# Reshaping an antibody against a MazF-like toxin

The target is a PemK-like, MazF-like toxin of a type II toxin-antitoxin system from Alkalibacterium.

Target sequence: MHGSKMMNKTISPNDVVGLYVSYLDGTGGKRRPVLILKTYKEELSFFRLTSQYESKSSKIRKQYYPIKHWKEAGLKKPSWIDVGSVLKVNRTHLDSVTKIGALDTDDIDGLAQFIKKIDYHK

Starting antibody Fv, with heavy (HC) and light (LC) chains each numbered sequentially: VH: QVQLLESGGKLVKPGGSLRLSCAASGFPIEDYYMIWIRQAPGKGLEWISYIRPFFDNPIYADSLMGRFTISRDNAKNSLYLQMNSLRTEDTAVYYCARIEKYISPKTGGPVTIIHWGQGTLVTVSS VL: DIVMTQSPLSLPVTPGEPASISCRSSQSLVDDDGYNLLEWYLQKPGQSPQLLIYLASNRFSGVPDRFSGSGSGTDFTLKISRVEAEDAGVYYCMQSLEYPLTFGGGTKVEIK

The two are predicted to dock like this:
């Protein structure tokens, strides 16, 4: 298959990816794990991940889905999905996008159920 | 080009109902927070309701006593505002708008509310 | 709800002179990442609002550099270094830290 499709890093819904962004002052950068919801042209839509659950208020923690199989998703420690906001980024403004892994079926279903239960109107 | 076009605004008697529509073009409406904002004559802007992207039945009843309901039809690429039990103070120009919530770890990305419709006038009067 | 208070309500300005608009929030608009979730919009006569400034201080694409935003926490300022006739309209600040999204009452800039 030479000249054919290389196995390249295609980013798909439910992928866990690392976004790398240099600081504005040029002193380095920050890598942030996210859960991809959709790609459209150069835009990535995503939820942020966090491992800092215990330090958040109870109101904020209501919006954090605990990833059941975080190790299988390629994460190094217990992590939560912040479903409070869907965020976007133009990937041309990122230094890199690196695939870490993907949610398994149990977490895909669990996340969908979790979002269904969130009650913004009460 | 991204465009939003509201329609359905008209004169309605108090106690009546009205459904506003917002036709979107140039983007898939399900990918964005979509919002209704109103402006009474000579007054400022007032947020009414929003619907979040991607998720099944993400319907928010705006809390004006539960009288308004936002909804989305992805196949028609359209946003709706169902208004019930209308009152004279609901008289306003109603805008639909697209909200973008960008993470900005670096400059260069536009964020927040960029695209607004032209507005549709609802008049509630006897 | 987060209350947004603008001043002044009306601001007559001579062309070429500076203008300054204040916006104060009832609570801090700083999110967990340190961003100030405060935007500025201009509504020109007969038009829909348009974005000028996002995240307190970033000019939106195509906005002239005579517009600048500053401030943090609860106190924010929009400045126009040299007002032009096309800058006439009503300016609104908006917080996006939490729902409901809330706007200031508006500042009407009039060219004298």
């Amino acid at each position: 298959m030479h000249g054919s499709k290389m196995m390249n890093k295609t980013i798909s819904p439910n992928d866990v990816v690392g976004l790398y962004v240099s600081y504005l002052d040029g002193t380095g950068g920050k890598r942030r794990p996210v859960l991809i919801l959709k790609t459209y042209k150069e835009e990535l839509s995503f939820f942020r991940l966090t491992s800092q659950y215990e330090s958040k208020s109870s109101k904020i923690r209501k919006q954090y889905y605990p990833i059941k199989h975080w190790k299988e998703a390629g994460l190094k420690k217990p992590s939560w999905i912040d479903v409070g906001s869907v965020l976007k980024v133009n990937r041309t403004h990122l230094d890199s996008v690196t695939k870490i892994g993907a949610l398994d079926t149990d977490d895909i279903d669990g996340l969908a159920q979790f979002i269904k239960k969130i009650d913004y109107h009460k | 080009q991204v465009q939003l076009l509201e329609s359905g605004g008209k004169l309605v008697k108090p106690g009546g109902s009205l459904r506003l529509s917002c036709a979107a073009s140039g983007f898939p409406i399900e990918d964005y927070y979509m919002i209704w904002i109103r402006q009474a004559p000579g007054k400022g802007l007032e947020w009414i309701s929003y619907i979040r992207p991607f998720f099944d039945n993400p319907i928010y009843a705006d809390s004006l006593m539960g009288r308004f309901t936002i909804s989305r039809d992805n196949a028609k690429n359209s946003l709706y505002l169902q208004m019930n039990s209308l009152r004279t103070e609901d008289t306003a120009v109603y805008y639909c708008a697209r909200i973008e919530k960008y993470i900005s770890p670096k400059t260069g990305g536009p964020v927040t509310i960029i695209h607004w419709g032209q507005g549709t006038l609802v008049t509630v009067s006897s | 709800d987060i209350v947004m208070t603008q001043s002044p309500l009306s601001l007559p300005v001579t062309p070429g002179e500076p203008a300054s608009i204040s916006c104060r929030s009832s609570q801090s608009l700083v999110d967990d990442d340190g961003y100030n979730l405060l935007e500025w919009y201009l509504q020109k006569p007969g038009q829909s609002p348009q974005l000028l400034i996002y995240l307190a201080s970033n000019r939106f694409s195509g906005v002239p550099d005579r517009f600048s935003g500053s401030g943090s926490g609860t106190d924010f300022t929009l400045k126009i270094s040299r007002v032009e006739a096309e800058d006439a309209g009503v300016y609104y600040c908006m917080q996006s830290l939490e729902y409901p999204l809330t706007f200031g009452g508006g500042t009407k800039v009039e060219i004298k």

All complexes are computer models, and the binding outcomes drawn from them are predicted, not measured.

## Round 1

Problem: HC Tyr32 hydrogen-bonds to target Glu43 and rests against Lys88; HC Arg52 grazes target Val83 and Ile115. What does HC p.Tyr32Ile/p.Arg52Gly do?

Solution: The predicted effect is strongly negative, and no reliable complex emerges. Isoleucine lacks tyrosine's hydroxyl, and glycine may loosen CDR-H2; either could matter.

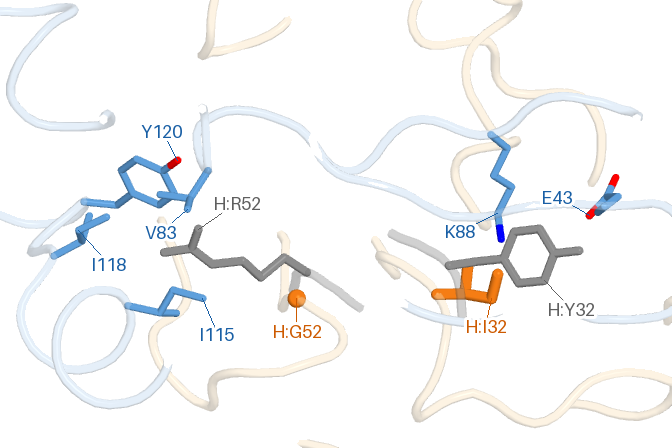
HC p.Tyr32Ile/p.Arg52Gly overlaid on the earlier pose near target Glu43, Val83 and Lys88, with old side chains gray, new ones orange and target residues blue. Only one of the repeated predictions is pictured each time, with dashes for its possible hydrogen bonds; only those that persist from model to model count as bonds in the text.

## Round 2

Problem: HC Lys106 brushes target Leu24 and Asp95, while LC Asp33 forms salt bridges with target Arg32 and Arg48. How does HC p.Lys106Arg with LC p.Asp33Glu fare?

Solution: The predicted effect is negative, with the antibody's placement uncertain. Both charges are preserved, so size or geometry may be responsible.

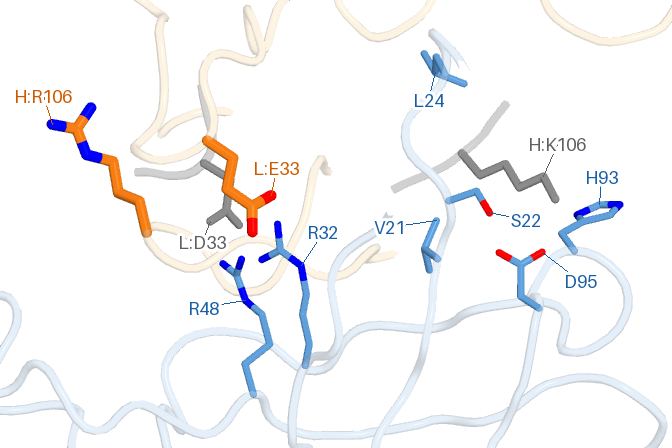
HC p.Lys106Arg and LC p.Asp33Glu overlaid on the earlier pose near target Leu24, Arg32 and Arg48.

## Round 3

Problem: HC Asp31 pairs with target Lys38, which HC Glu30 grazes. HC Phe54 covers target Leu37, Lys38, Ser45 and Val86; HC Gly108 has no steady partner. What follows from HC p.Glu30Asp/p.Asp31Gln/p.Phe54Asp/p.Gly108Thr?

Solution: A large negative effect is predicted, without a dependable pose. Removing a salt bridge and putting charge against a largely nonpolar patch are plausible costs.

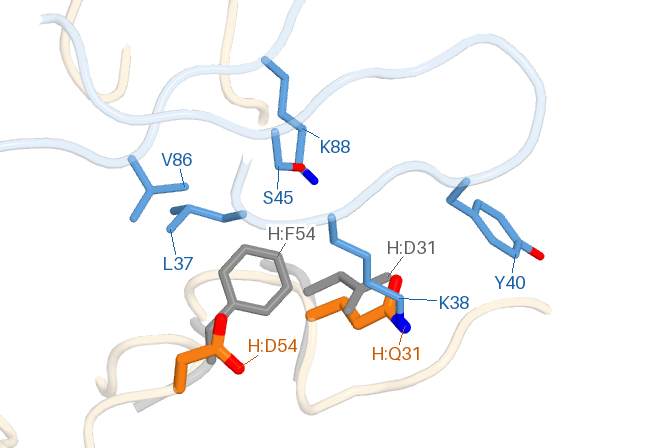
HC p.Asp31Gln/p.Phe54Asp overlaid on the earlier pose near target Leu37, Lys38 and Val86.

## Round 4

Problem: HC Phe55 meets target Phe47 and Ile115, and HC Lys101 engages target Ser85, Leu87 and Lys88. HC Arg52 and Gly108 touch little. What about HC p.Arg52Phe/p.Phe55Met/p.Lys101Tyr/p.Gly108Leu?

Solution: The predicted effect is strongly negative. No trustworthy pose remains, so lost aromatic packing or a crowded CDR-H3 can only be suspected.

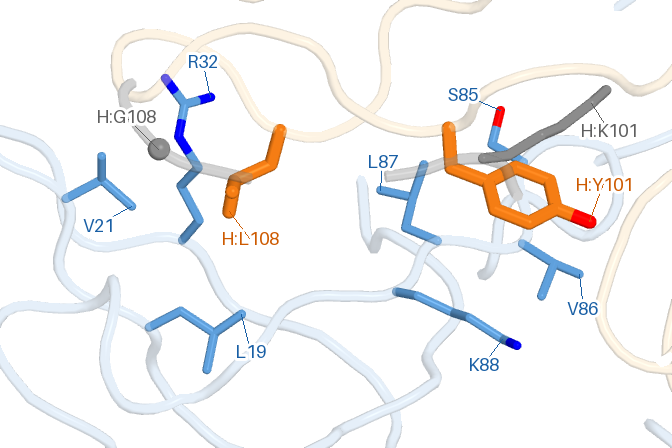
HC p.Lys101Tyr/p.Gly108Leu near target Arg32, Ser85 and Leu87.

## Round 5

Problem: HC Phe54 occupies the patch around target Leu37 and Val86, while HC Ile113, in CDR-H3, lacks steady target contact. What does HC p.Phe54Val/p.Ile113Glu change?

Solution: The predicted effect is strongly positive, making this the best design so far. The pose shifts: HC Val54 takes over target Phe47 and touches Ile115, while HC Phe55 reaches target Val83 and Ile118. HC Glu113 finds no partner but might influence loop shape. Neither mutation can be credited alone.

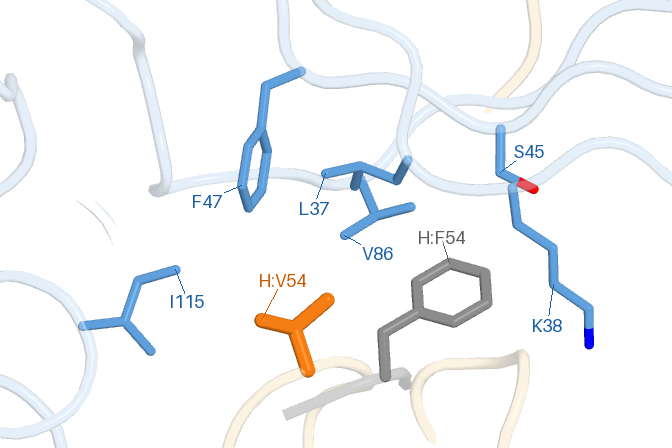
HC p.Phe54Val among target Leu37, Phe47, Val86 and Ile115.

## Round 6

Problem: HC Gly109 and LC Tyr35 both skim target Arg32, the latter also Tyr23. How does HC p.Gly109Tyr with LC p.Tyr35Trp compare?

Solution: Its predicted effect is negative. Both new rings lie against target Tyr23, and HC Tyr109 hydrogen-bonds to target Asp25. However, HC Val54 loses its packing, suggesting that the added bulk displaces CDR-H2.

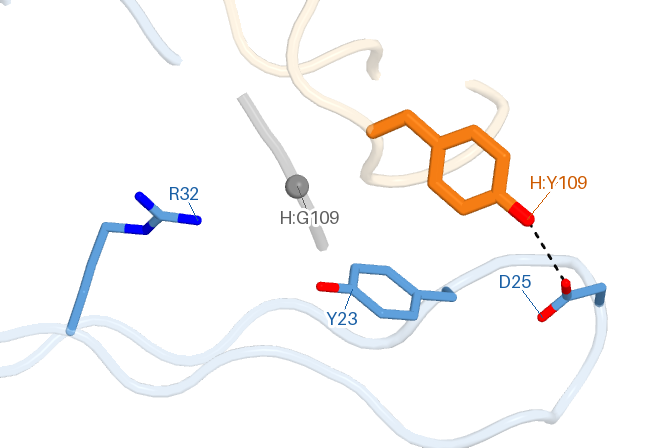
HC p.Gly109Tyr beside target Tyr23, Asp25 and Arg32.

## Round 7

Problem: HC Phe55 contacts target Val83, Ile115, Ile118 and Asp119; HC Tyr102 just reaches target Lys88. What comes of HC p.Phe55Trp/p.Tyr102Thr?

Solution: A negative effect is predicted. HC Trp55 retains only target Val83 and Ile115, and HC Thr102 makes glancing contacts. HC Val54 loses target Phe47, so the larger neighboring ring may fit poorly.

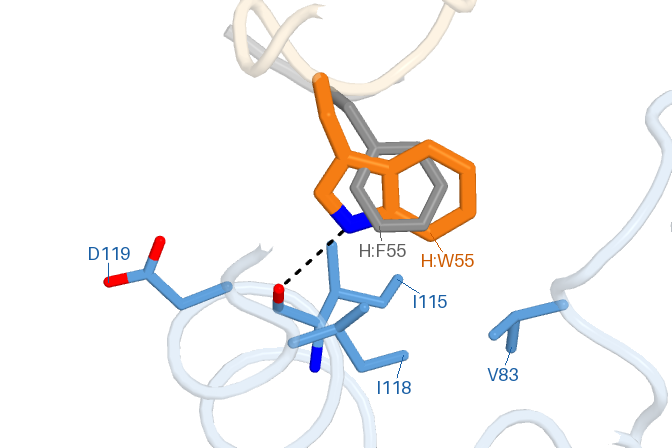
HC p.Phe55Trp near target Val83, Ile115, Ile118 and Asp119.

## Round 8

Problem: HC Ile99 has no steady target partner; LC Asp33 now pairs with target Lys30 and Arg32. What does HC p.Ile99Leu with LC p.Asp33Glu do?

Solution: The predicted effect is roughly neutral, and neither mutation is kept. LC Glu33 holds the salt bridge to target Arg32 and exchanges that to Lys30 for a backbone hydrogen bond. This basic patch seems to accept either acid.

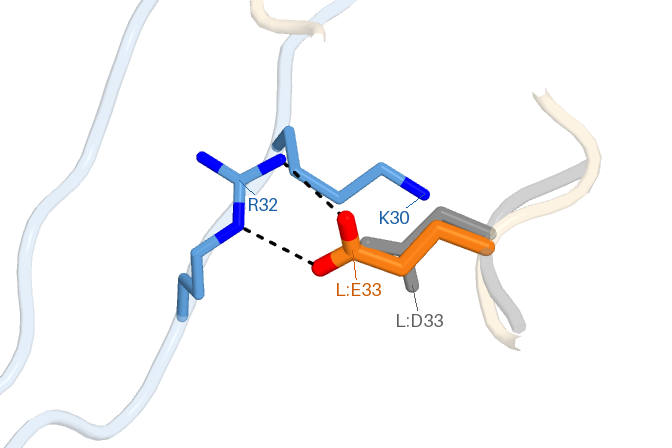
LC p.Asp33Glu beside target Lys30 and Arg32.

## Round 9

Problem: HC Val54 touches target Phe47 and Ile115, HC Ile59 target Lys122, and HC Ile103 target Phe46 and Val89. The HC Gly108 backbone hydrogen-bonds to target Arg32. How does HC p.Val54Tyr/p.Ile59Glu/p.Ile103Val/p.Gly108Ile fare?

Solution: The predicted effect is strongly negative. HC Tyr54 reaches target Leu37, Lys38 and Ser45, and HC Val103 preserves the old contacts. Likelier costs are HC Glu59 approaching the like-charged target Asp119, and HC Ile108 trading the backbone bond for packing against target Val21 and Lys30.

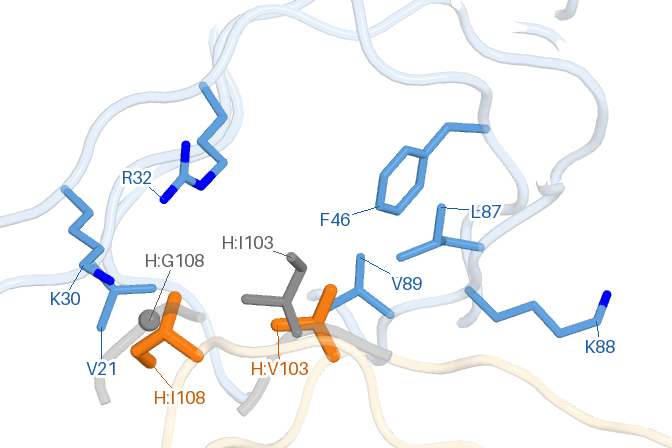
HC p.Ile103Val/p.Gly108Ile near target Val21, Arg32, Phe46 and Val89.

## Round 10

Problem: HC Val54 sits against target Phe47 and Ile115, and the LC Tyr99 backbone hydrogen-bonds to target Lys59. What follows from HC p.Val54Phe with LC p.Tyr99Thr?

Solution: The predicted effect is positive, and both mutations carry forward. HC Phe54 regains its original patch, HC Phe55 returns to target Phe47, and LC Thr99 grazes target Lys59 and Gly84. The paired rings may cover this surface better, hinting that round 5's gain owed much to HC Glu113, though no variant isolates it.

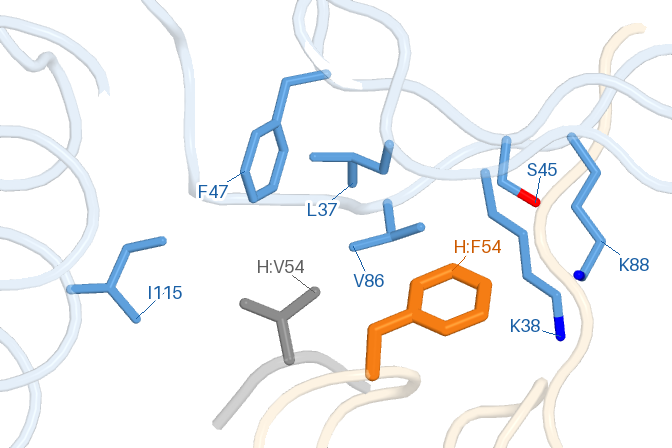
HC p.Val54Phe among target Leu37, Lys38, Ser45 and Val86.

## Round 11

Problem: HC Pro105 leans on target His93, and HC Pro110 skims target Arg48 and Leu87. What does HC p.Pro105Gln/p.Pro110Asn do?

Solution: The pair has a negative predicted effect. HC Gln105 adds hydrogen bonds to target Leu24 and His93, and HC Asn110 to target Arg32. Losing the prolines' rigidity may cost CDR-H3 more than these bonds return.

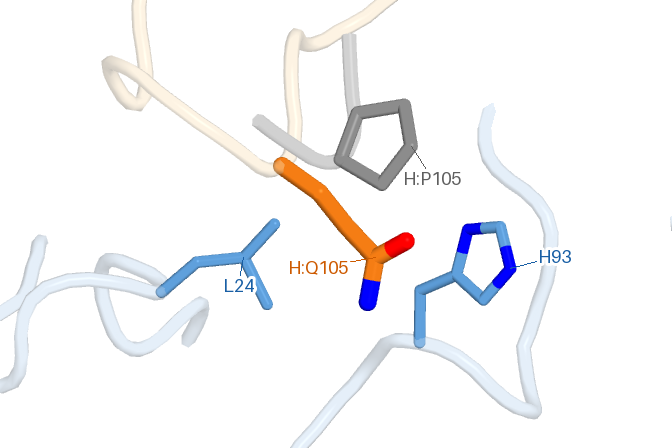
HC p.Pro105Gln beside target Leu24 and His93.

## Round 12

Problem: HC Lys101 rests on target Leu87, and HC Ile103 on target Phe46 and Val89; both pair backbones with target Lys88. How does HC p.Lys101Leu/p.Ile103Trp compare?

Solution: The predicted effect is negative. Backbone pairing survives, and HC Trp103 additionally reaches target Leu19, Arg32 and Leu87. But HC Gly108 loses its hydrogen bond to that arginine, possibly because the indole crowds it.

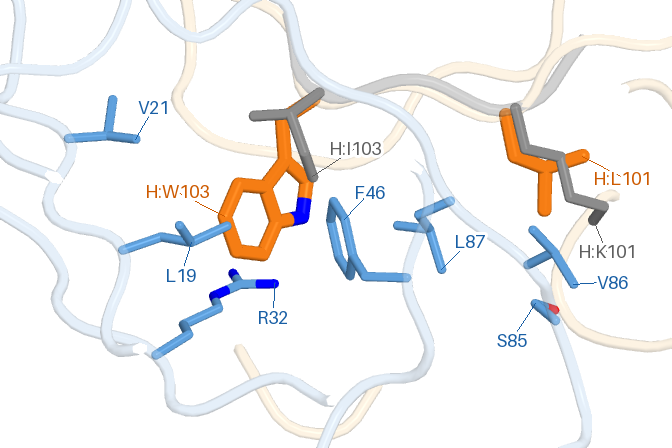
HC p.Lys101Leu/p.Ile103Trp near target Leu19, Arg32, Phe46 and Leu87.

## Round 13

Problem: HC Asp31 pairs with target Lys38, and HC Tyr33 hydrogen-bonds to the target Val86 backbone. HC Phe55 covers target Leu37, Phe47 and Ile115; HC Gly109 grazes target Arg32. What about HC p.Asp31Lys/p.Tyr33Thr/p.Phe55Val/p.Gly109Asp?

Solution: A large negative effect is predicted, and the antibody cannot be placed reliably. The new lysine probably repels target Lys38, while removing two rings would sacrifice packing.

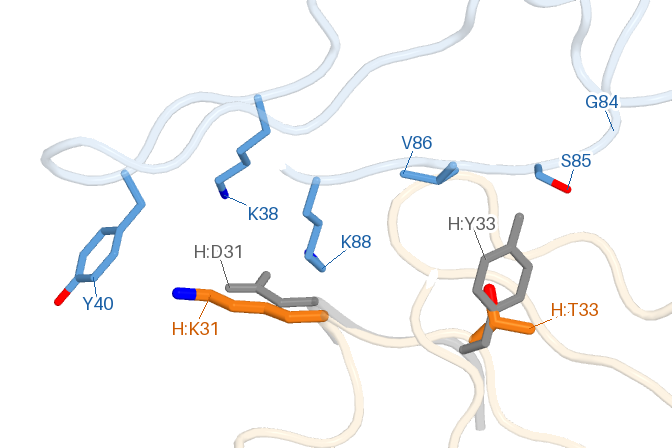
HC p.Asp31Lys/p.Tyr33Thr near target Lys38, Val86 and Lys88.

## Round 14

Problem: HC Arg52 now forms a salt bridge with target Asp119, and HC Pro110 skims target Arg48 and Leu87. LC Asp33 pairs with target Lys30 and Arg32; LC Leu37 lacks steady contact. What does HC p.Arg52Phe/p.Pro110Val with LC p.Asp33Glu/p.Leu37Lys do?

Solution: With a positive predicted effect, this becomes the best design so far. HC Phe52 meets target Tyr120, HC Val110 settles on target Leu87, and LC Glu33 bridges target Arg32 and Arg48. LC Lys37 has no steady partner, while HC Trp47 gains target His121. Added nonpolar packing may explain the gain, although HC Phe52 also appeared in round 4, so context likely matters.

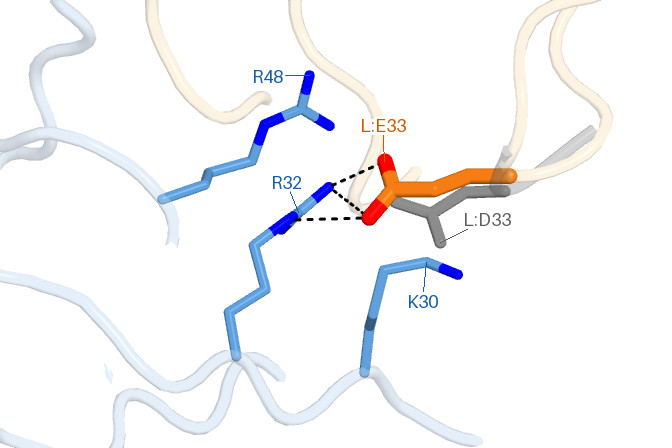
LC p.Asp33Glu among target Lys30, Arg32 and Arg48.

## Round 15

Problem: HC Asn57 hydrogen-bonds to the target Ile115 backbone and touches Tyr120; HC Ser104 brushes target Val21. How does HC p.Asn57Glu/p.Ser104Asp fare?

Solution: The predicted effect is about neutral, and neither mutation is kept. HC Glu57 only grazes target Lys116, and HC Asp104 lacks steady contact, suggesting that the lost interactions contribute little.

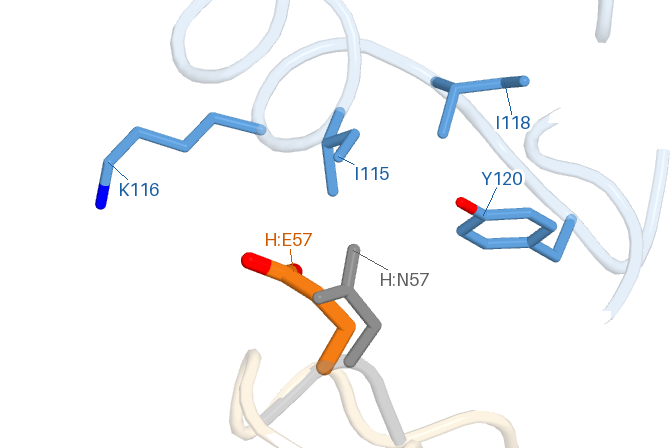
HC p.Asn57Glu near target Ile115, Lys116 and Tyr120.

## What this target wants

The best design overall comes from round 14 and is predicted to bind far better than the start. It carries HC p.Arg52Phe/p.Pro110Val/p.Ile113Glu and LC p.Asp33Glu/p.Leu37Lys/p.Tyr99Thr.

Final sequence: VH: QVQLLESGGKLVKPGGSLRLSCAASGFPIEDYYMIWIRQAPGKGLEWISYIFPFFDNPIYADSLMGRFTISRDNAKNSLYLQMNSLRTEDTAVYYCARIEKYISPKTGGVVTEIHWGQGTLVTVSS VL: DIVMTQSPLSLPVTPGEPASISCRSSQSLVDDEGYNKLEWYLQKPGQSPQLLIYLASNRFSGVPDRFSGSGSGTDFTLKISRVEAEDAGVYYCMQSLETPLTFGGGTKVEIK

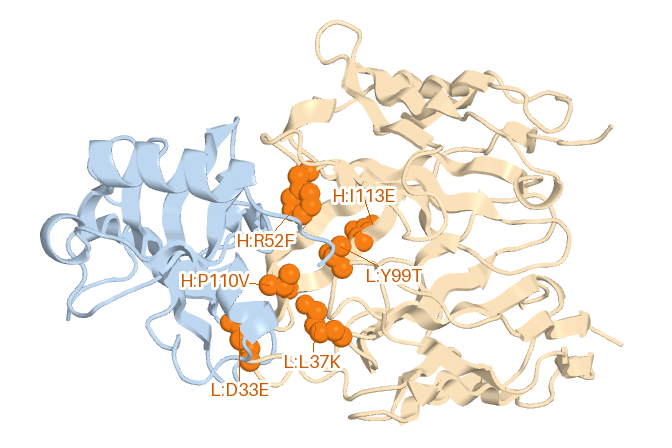
The final complex, with the target pale blue, the binder pale orange and side chains that differ from the start as orange spheres.

The predictions favor a CDR-H3 that pairs backbones with target Lys88 through HC 101 and 103, with medium-sized aliphatic side chains at HC 103 and 110 against target Phe46, Val89 and Leu87. In CDR-H2, they favor phenylalanines: HC 52 on target Tyr120, HC 54 on target Leu37 and Val86, and HC 55 on target Phe47 and Ile115.

Around this core, the favored design places acids at HC 31, facing target Lys38, and at LC 32 and 33, facing target Arg32, Arg48 and Lys56. HC Tyr32 and Tyr33 hydrogen-bond to target Glu43 and the Val86 backbone. HC Glu113 accompanies the largest predicted gain, with no contact of its own to explain why.

Because mutations came in groups, the cautions are inferences. The predictions disfavor losing the CDR-H1 acid or tyrosines, charging HC 54, placing an acid near target Asp119, enlarging HC Gly108 or Gly109, and putting tryptophan at HC 55 or 103. Extra contacts alone do not ensure better predicted binding.